# Antibody Fv mutants against a plasmid stabilization protein

The target is a plasmid stabilization protein from Oscillospiraceae.

Target sequence: MDNAKEYTIEFLTTALQDMTEIVSTFIMLGSKQGAIRIKAKFNEAAEQIPRFPYSGITVPDDKLSKSGFRIIVIEKYLMFYKVFDNESKVIVYHIINVTRDYPTFMKQIYHLGE

Starting Fv, numbered sequentially along each chain: VH: QVQLVESGGNVVQPGRSLRLSCTASGFTFSSSEMHWVRQAPDKGLEWVAIIGSKTNRQFYADSVKGRFTISRDNSKDTLYLQMNSLRAEDTAVYYCAKVAYKLEAFIVMDVWGQGTTVTVSS VL: DIQMTQSPSTLSASVGDRVTITCRASQSVSNFLAWYQQKPGKAPKLLIYKASSLQSGVPSRFSGSGSGTEFTLTISGLQPDDFATYYCQQILSSFTFGQGTKVEIK

Computed backbone of the complex, before any changes:
Amino acid sequence: MDNAKEYTIEFLTTALQDMTEIVSTFIMLGSKQGAIRIKAKFNEAAEQIPRFPYSGITVPDDKLSKSGFRIIVIEKYLMFYKVFDNESKVIVYHIINVTRDYPTFMKQIYHLGE
Amino acid sequence: QVQLVESGGNVVQPGRSLRLSCTASGFTFSSSEMHWVRQAPDKGLEWVAIIGSKTNRQFYADSVKGRFTISRDNSKDTLYLQMNSLRAEDTAVYYCAKVAYKLEAFIVMDVWGQGTTVTVSS
Amino acid sequence: DIQMTQSPSTLSASVGDRVTITCRASQSVSNFLAWYQQKPGKAPKLLIYKASSLQSGVPSRFSGSGSGTEFTLTISGLQPDDFATYYCQQILSSFTFGQGTKVEIK
């Protein structure tokens, strides 16, 4: 029998800002249904990730994966998070469009590619 | 302490221009989406404009589109509203406001300035 | 644009009363709705976001309900500090405010 641990979820300020600007961009571009849908999907992910912390895939980039980043795909966006088993906690770091060169961007921010 | 302070309100004639400033403190201004909202005397609130943080996208109410420009200078933690071709109906108190960064309250305005008064009359 | 209509425009009430303010949207705004309180000469203050979520530091006598096109702000047990003007705002399209509801002392 596989008993799920009780995890908490925390969003870094950067992740909250990413989500806010994604939703506000749908609104500014007149995509009302897009704004409703993406906000609902972000909220759904926030409920599911702490229940199933390892449901996201490891990042297909060696350095980001070794840093412990995992991803959940939400439409055309990637939600980047880490699992902290000792604290029973998940931390969401970024939400980035799948078309962006996120390996270069994130390795620069976290000083992983130098 | 989060604080927003507007300035630059004045009495001007129709057709003139005016620039408002909003100075921010107590939060990371460069990462915050910002709004302008106005309120005519004895009237309700009217949204004017928004500027994004990462994209610097700008959107305007139809009533001001083409005449007003929202902008920011992150090195000075300052938001601006350039108001051109002013009309009598632009007479109002102008507030700046910052967006809340909560999962459930993405784009609601949680902190407002005190307002600055613009009067357009001949 | 989405039009927001509040009712009533003015409401007279006594301390201790239960006050209900309604806000109607011309088309669905889902739960993209906020409520603000404004006192004369002061900036608006956020009360409710996401239609029903209470902002930090706001007394629990304030509550919001509704979704789609019909929304309600309720003040249970009106206090002297609550005599003010209340605005709803939709944030799904062009951030439109309602025209306001003034709550006055009876």

All statements about binding rest on computed assessments of predicted structures, not on measurements.

1. The first mutant combines VH G52L and T55S in CDR-H2 with VL L92T in CDR-L3. In the starting reference, VH G52 grazes target E21, VH T55 packs against and hydrogen-bonds to it, and VL L92 contacts target K32 and I36. The mutant is predicted to boost binding and becomes the reference. VH L52 now packs against E21, VH S55 keeps the hydrogen bonds, and VL T92 keeps both contacts. Leucine may fill space that glycine leaves empty, although its effect is not isolated.

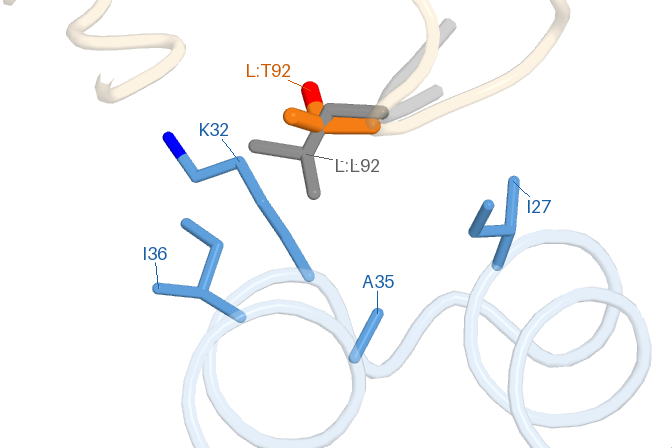
VL L92T beside target I27, K32, A35 and I36, with the old side chain gray, the new one orange and target residues blue. Each close-up shows one of several predicted models, with close polar atoms joined by dashes; the text follows the consensus of the predictions, so the two can differ.

2. VH K54R is paired with VL F32W in CDR-L1. The lysine forms a salt bridge with target D18 but lies near the like-charged R100, while the phenylalanine contacts target A35, I36 and K39. A boost in binding is predicted, and both mutations carry forward. Arginine retains the salt bridge and adds hydrogen bonds to target Q17 and the T14 backbone, and tryptophan extends to target V23 and I27. The extra hydrogen-bond donors and the broader ring may both contribute.

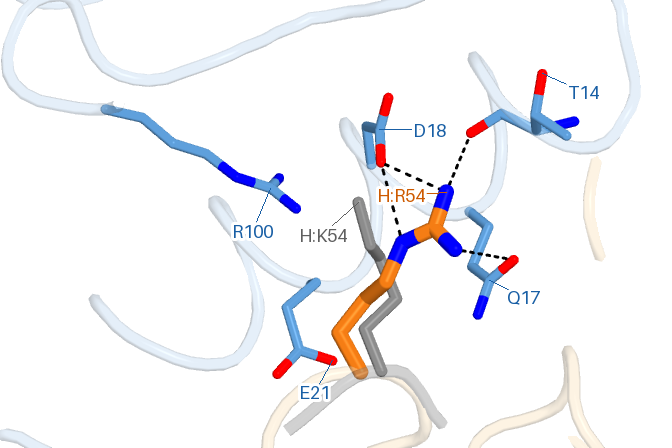
VH K54R with target T14, Q17, D18, E21 and R100.

3. VH F59D replaces a CDR-H2 ring resting on target M28 and L29, and VL I91Q alters a CDR-L3 residue that skims target I27. The pair is predicted to diminish binding, so the reference stands. VH D59 still reaches M28 but loses L29, and VL Q91 remains marginal. A short, charged side chain probably suits this hydrophobic patch poorly.

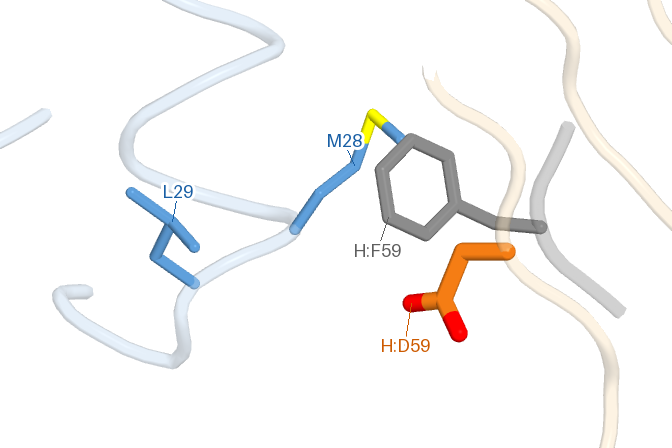
VH F59D with target M28 and L29.

4. This mutant carries VH I50Q in CDR-H2 and VH L103Y in CDR-H3. The isoleucine touches target M28; the leucine contacts target F11 and M19, with a backbone hydrogen bond to K39. Predicted binding is greatly diminished, and neither mutation is kept. Glutamine makes no stable contact, while tyrosine keeps F11 but trades M19 and K39 for target A46. Lost hydrophobic packing at both methionines is a plausible cause.

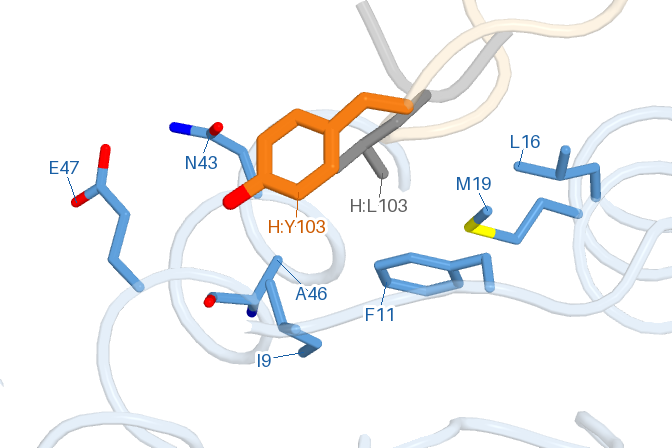
VH L103Y with target residues including F11, M19 and A46.

5. VH L52D is combined with VH I107F in CDR-H3. The leucine lies against target E21, and the isoleucine only brushes target T20, V23, S24 and I27. These mutations are predicted to diminish binding sharply and are dropped. Aspartate hydrogen-bonds to S24, which VH E33 no longer does, and phenylalanine meets T20 and V23. An added acid near E21 may be unfavorable, and the larger ring may displace its neighbors.

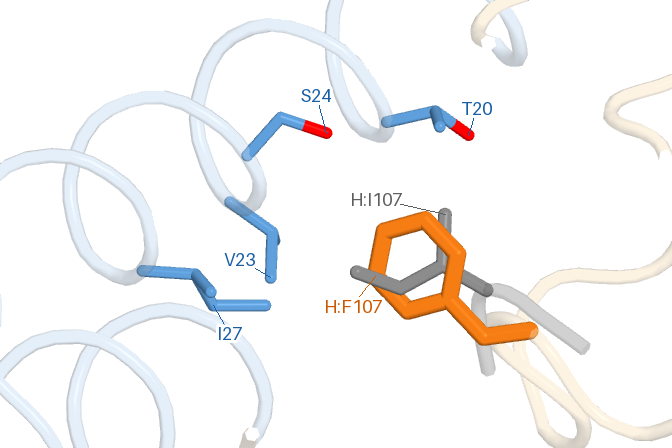
VH I107F with target T20, V23, S24 and I27.

6. VH Y101Q changes a CDR-H3 tyrosine lying across target L16, Q17 and T20, and VL I91L changes a residue at the fringe of target I27. Together they are predicted to boost binding, giving a new reference. VH Q101 only grazes target T13 and L16, VL L91 stays peripheral, and VH F106 regains contact with target M19. With the tyrosine's packing gone, the contacts do not readily explain the gain.

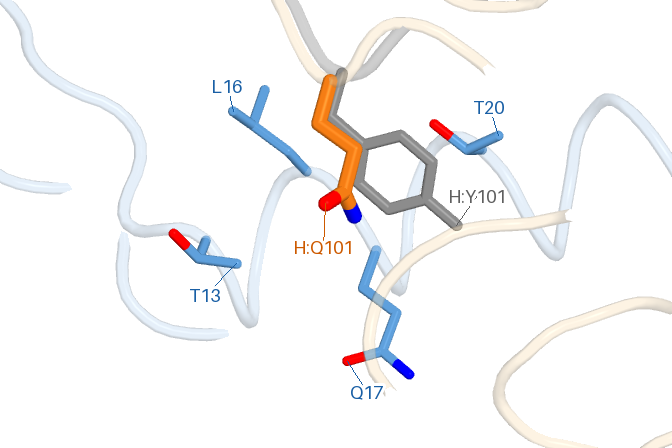
VH Y101Q with target T13, L16, Q17 and T20.

7. VH L52Y and S53D alter adjacent residues. The leucine packs against target E21, and the serine hydrogen-bonds to target Q17 and, through its backbone, to E21. The prediction is for strongly diminished binding, leaving the reference unchanged. Tyrosine engages target S24 and T25 instead, aspartate loses both of the serine's bonds, and VH S55 loses a bond to E21. The loop's fit around this acidic residue is probably disturbed.

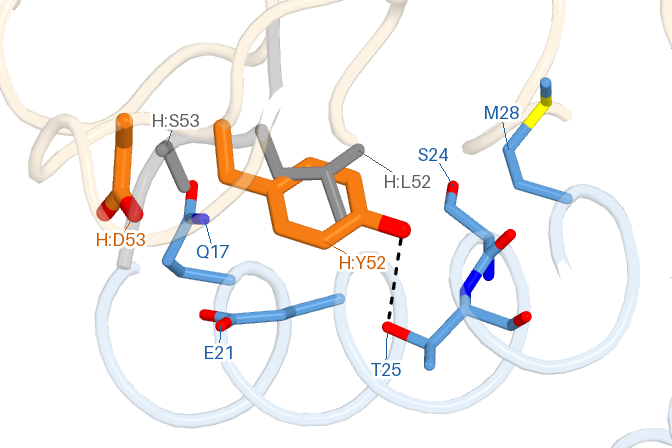
VH L52Y and S53D with target Q17, E21, S24, T25 and M28.

8. VH E33L in CDR-H1 accompanies VH I107E and VL L91V. VH E33 contacts target T20 and hydrogen-bonds to S24, while the other two residues touch the target only lightly. The mutant is predicted to diminish binding greatly and is discarded. VH E107 gains a salt bridge to target K39, as VL V91 gains a backbone hydrogen bond to it, but VH L33 cannot bond to S24. That loss, and a charge against hydrophobic target V23 and I27, may outweigh the gains.

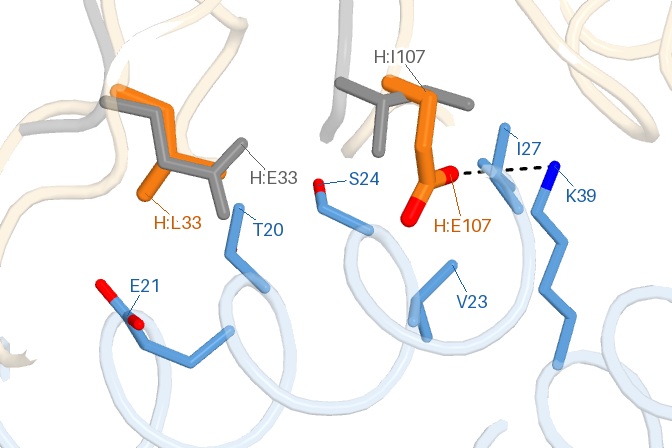
VH I107E and E33L with target T20, E21, V23, S24, I27 and K39.

9. VH L52Y, S53R and F59Y replace residues contacting target E21 (the leucine), Q17 and E21 (the serine), and M28 and L29 (the phenylalanine). Binding is predicted to diminish steeply, and the reference is retained. VH R53 forms salt bridges with target D18 and E21, and VH Y52 bonds to target S24 and T25. However, VH R54 loses target T14 and Q17, and VH Y59 loses L29. The bulkier residues appear to disrupt the loop's existing network.

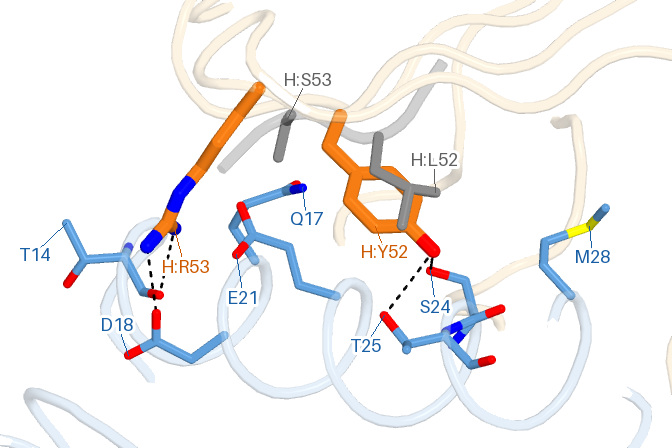
VH S53R and L52Y with target residues including Q17, D18, E21, S24 and T25.

10. VL S28R in CDR-L1 is paired with VL F95V in CDR-L3. The serine's backbone hydrogen-bonds to target K32, and the phenylalanine rests on target M28. This combination is predicted to diminish binding and is not adopted. Arginine preserves the backbone bond, whereas valine has no stable contact, suggesting that it is too short to reach M28.

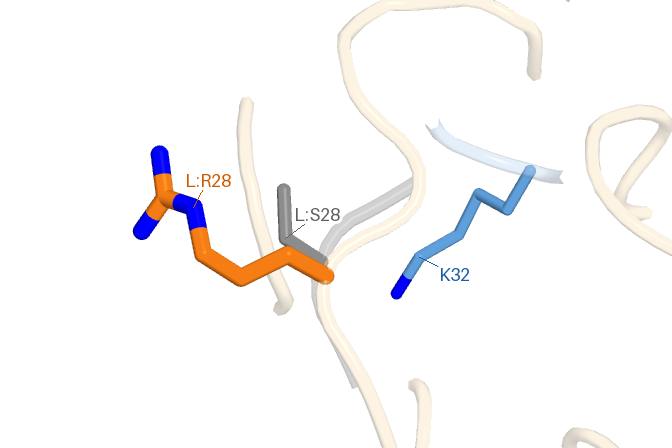
VL S28R with target K32.

11. The next mutations are VH L52I and R54G. The leucine contacts target E21, and the arginine engages target T14, Q17, D18 and E21. Predicted binding diminishes, so the reference holds. Isoleucine packs against E21 and target S24, but glycine retains almost no contact, and VH S53 also loses its hydrogen bonds. Removal of the arginine is the likelier cause.

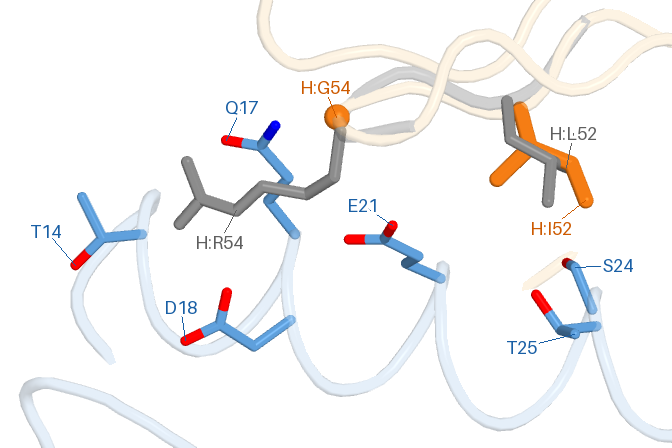
VH R54G and L52I with target T14, Q17, D18, E21, S24 and T25.

12. VH E33D, L52E and Q101T are introduced together. The original residues respectively contact target T20 and S24, pack against E21, and skim T13 and L16. The set is predicted to diminish binding severely and is not carried forward. The shorter VH D33 loses the S24 bond, which VH E52 takes up, while VH W47 and I50 both lose target M28. As in mutant 5, an acid at VH 52 may sit poorly near E21.

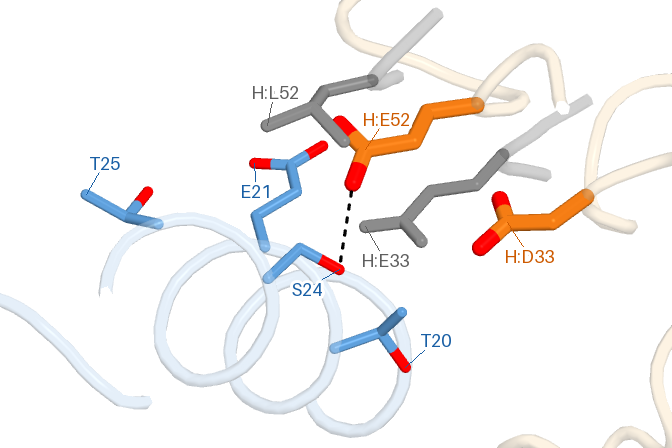
VH L52E and E33D with target T20, E21, S24 and T25.

13. VL S28T is combined with the reversion VL T92L. Both original residues touch target K32, the serine through a backbone hydrogen bond and the threonine through packing. Binding is predicted to stay about the same, and the reference remains. VL L92 adds contact with target I36, while VL T28 and Q27 lose their bonds to K32. The gains and losses may cancel, or both may be minor.

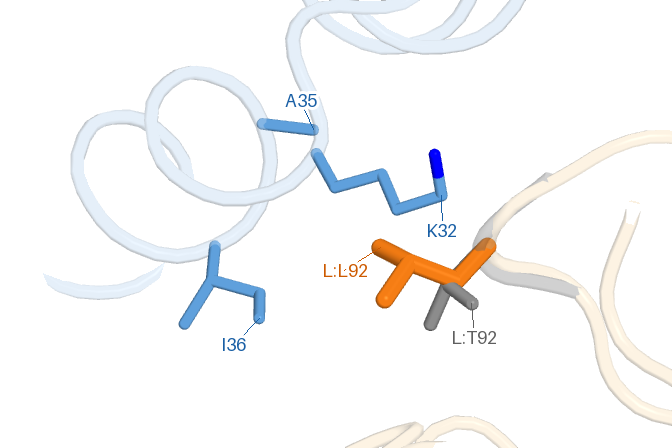
VL T92L with target K32, A35 and I36.

14. VH S53T and R54K join VL S93Y in CDR-L3. The two VH residues bond to target Q17 and E21, the arginine also to T14 and D18, and VL S93 grazes target I27. Diminished binding is predicted, and the mutant is set aside. Lysine keeps the D18 salt bridge but lacks the hydrogen bonds to T14 and Q17, and threonine loses the E21 bond. Tyrosine's new packing against target K32 apparently does not compensate.

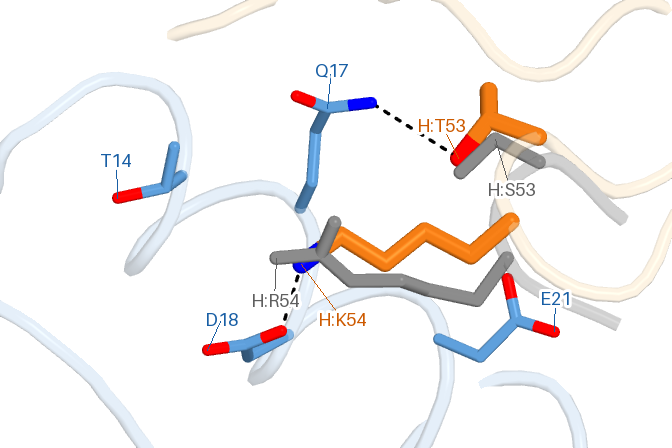
VH R54K and S53T with target T14, Q17, D18 and E21.

15. VL S93N and F95L replace a serine that brushes target I27 and a phenylalanine that contacts target M28. They are predicted to diminish binding, and neither is retained. Asparagine stays peripheral and leucine still meets M28, so the contacts offer no clear explanation. Taken with mutant 10, the result suggests a preference for the aromatic ring at VL 95.

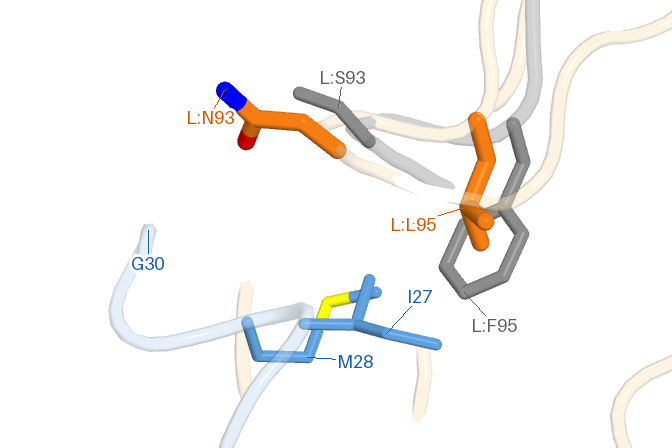
VL F95L and S93N with target I27, M28 and G30.

The best design is mutant 6, which carries VH G52L, K54R, T55S and Y101Q with VL F32W, I91L and L92T. Its interface is confidently modelled, and the mutations together are predicted to boost binding greatly over the starting Fv.

Final Fv: VH: QVQLVESGGNVVQPGRSLRLSCTASGFTFSSSEMHWVRQAPDKGLEWVAIILSRSNRQFYADSVKGRFTISRDNSKDTLYLQMNSLRAEDTAVYYCAKVAQKLEAFIVMDVWGQGTTVTVSS VL: DIQMTQSPSTLSASVGDRVTITCRASQSVSNWLAWYQQKPGKAPKLLIYKASSLQSGVPSRFSGSGSGTEFTLTISGLQPDDFATYYCQQLTSSFTFGQGTKVEIK

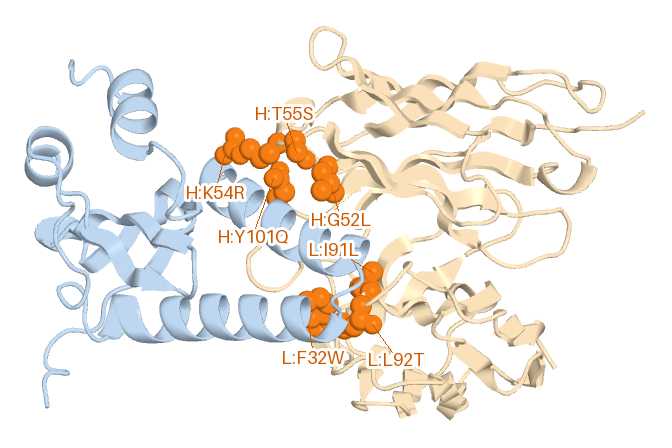
The final complex, with the target pale blue, the binder pale orange and side chains that differ from the start as orange spheres.

The predictions favor a binder that meets a largely helical surface with both polar and hydrophobic contacts, although every mutant has several changes and single-position preferences are inferred. Target T14, Q17, D18 and E21 are best served by arginine at VH 54, small serines at VH 53 and 55, and leucine at VH 52. Glutamate at VH 33 reaches target S24 and appears worth keeping despite the nearby E21.

Hydrophobic side chains carry much of the remainder. VH W47, I50 and F59 and VL F95 surround target M28, VH L103 and F106 cover target M19, and VL W32 spans target V23, I27, A35, I36 and K39. VH 101 does not appear to need a ring, and VL 92 seems to accept threonine or leucine.

The predictions disfavor acids or tyrosine at VH 52, charges at VH 53, shorter residues at VH 54, tyrosine at VH 103, phenylalanine or glutamate at VH 107, and smaller or more polar residues around target M28. They also favor preserving the existing network over adding salt bridges at its expense.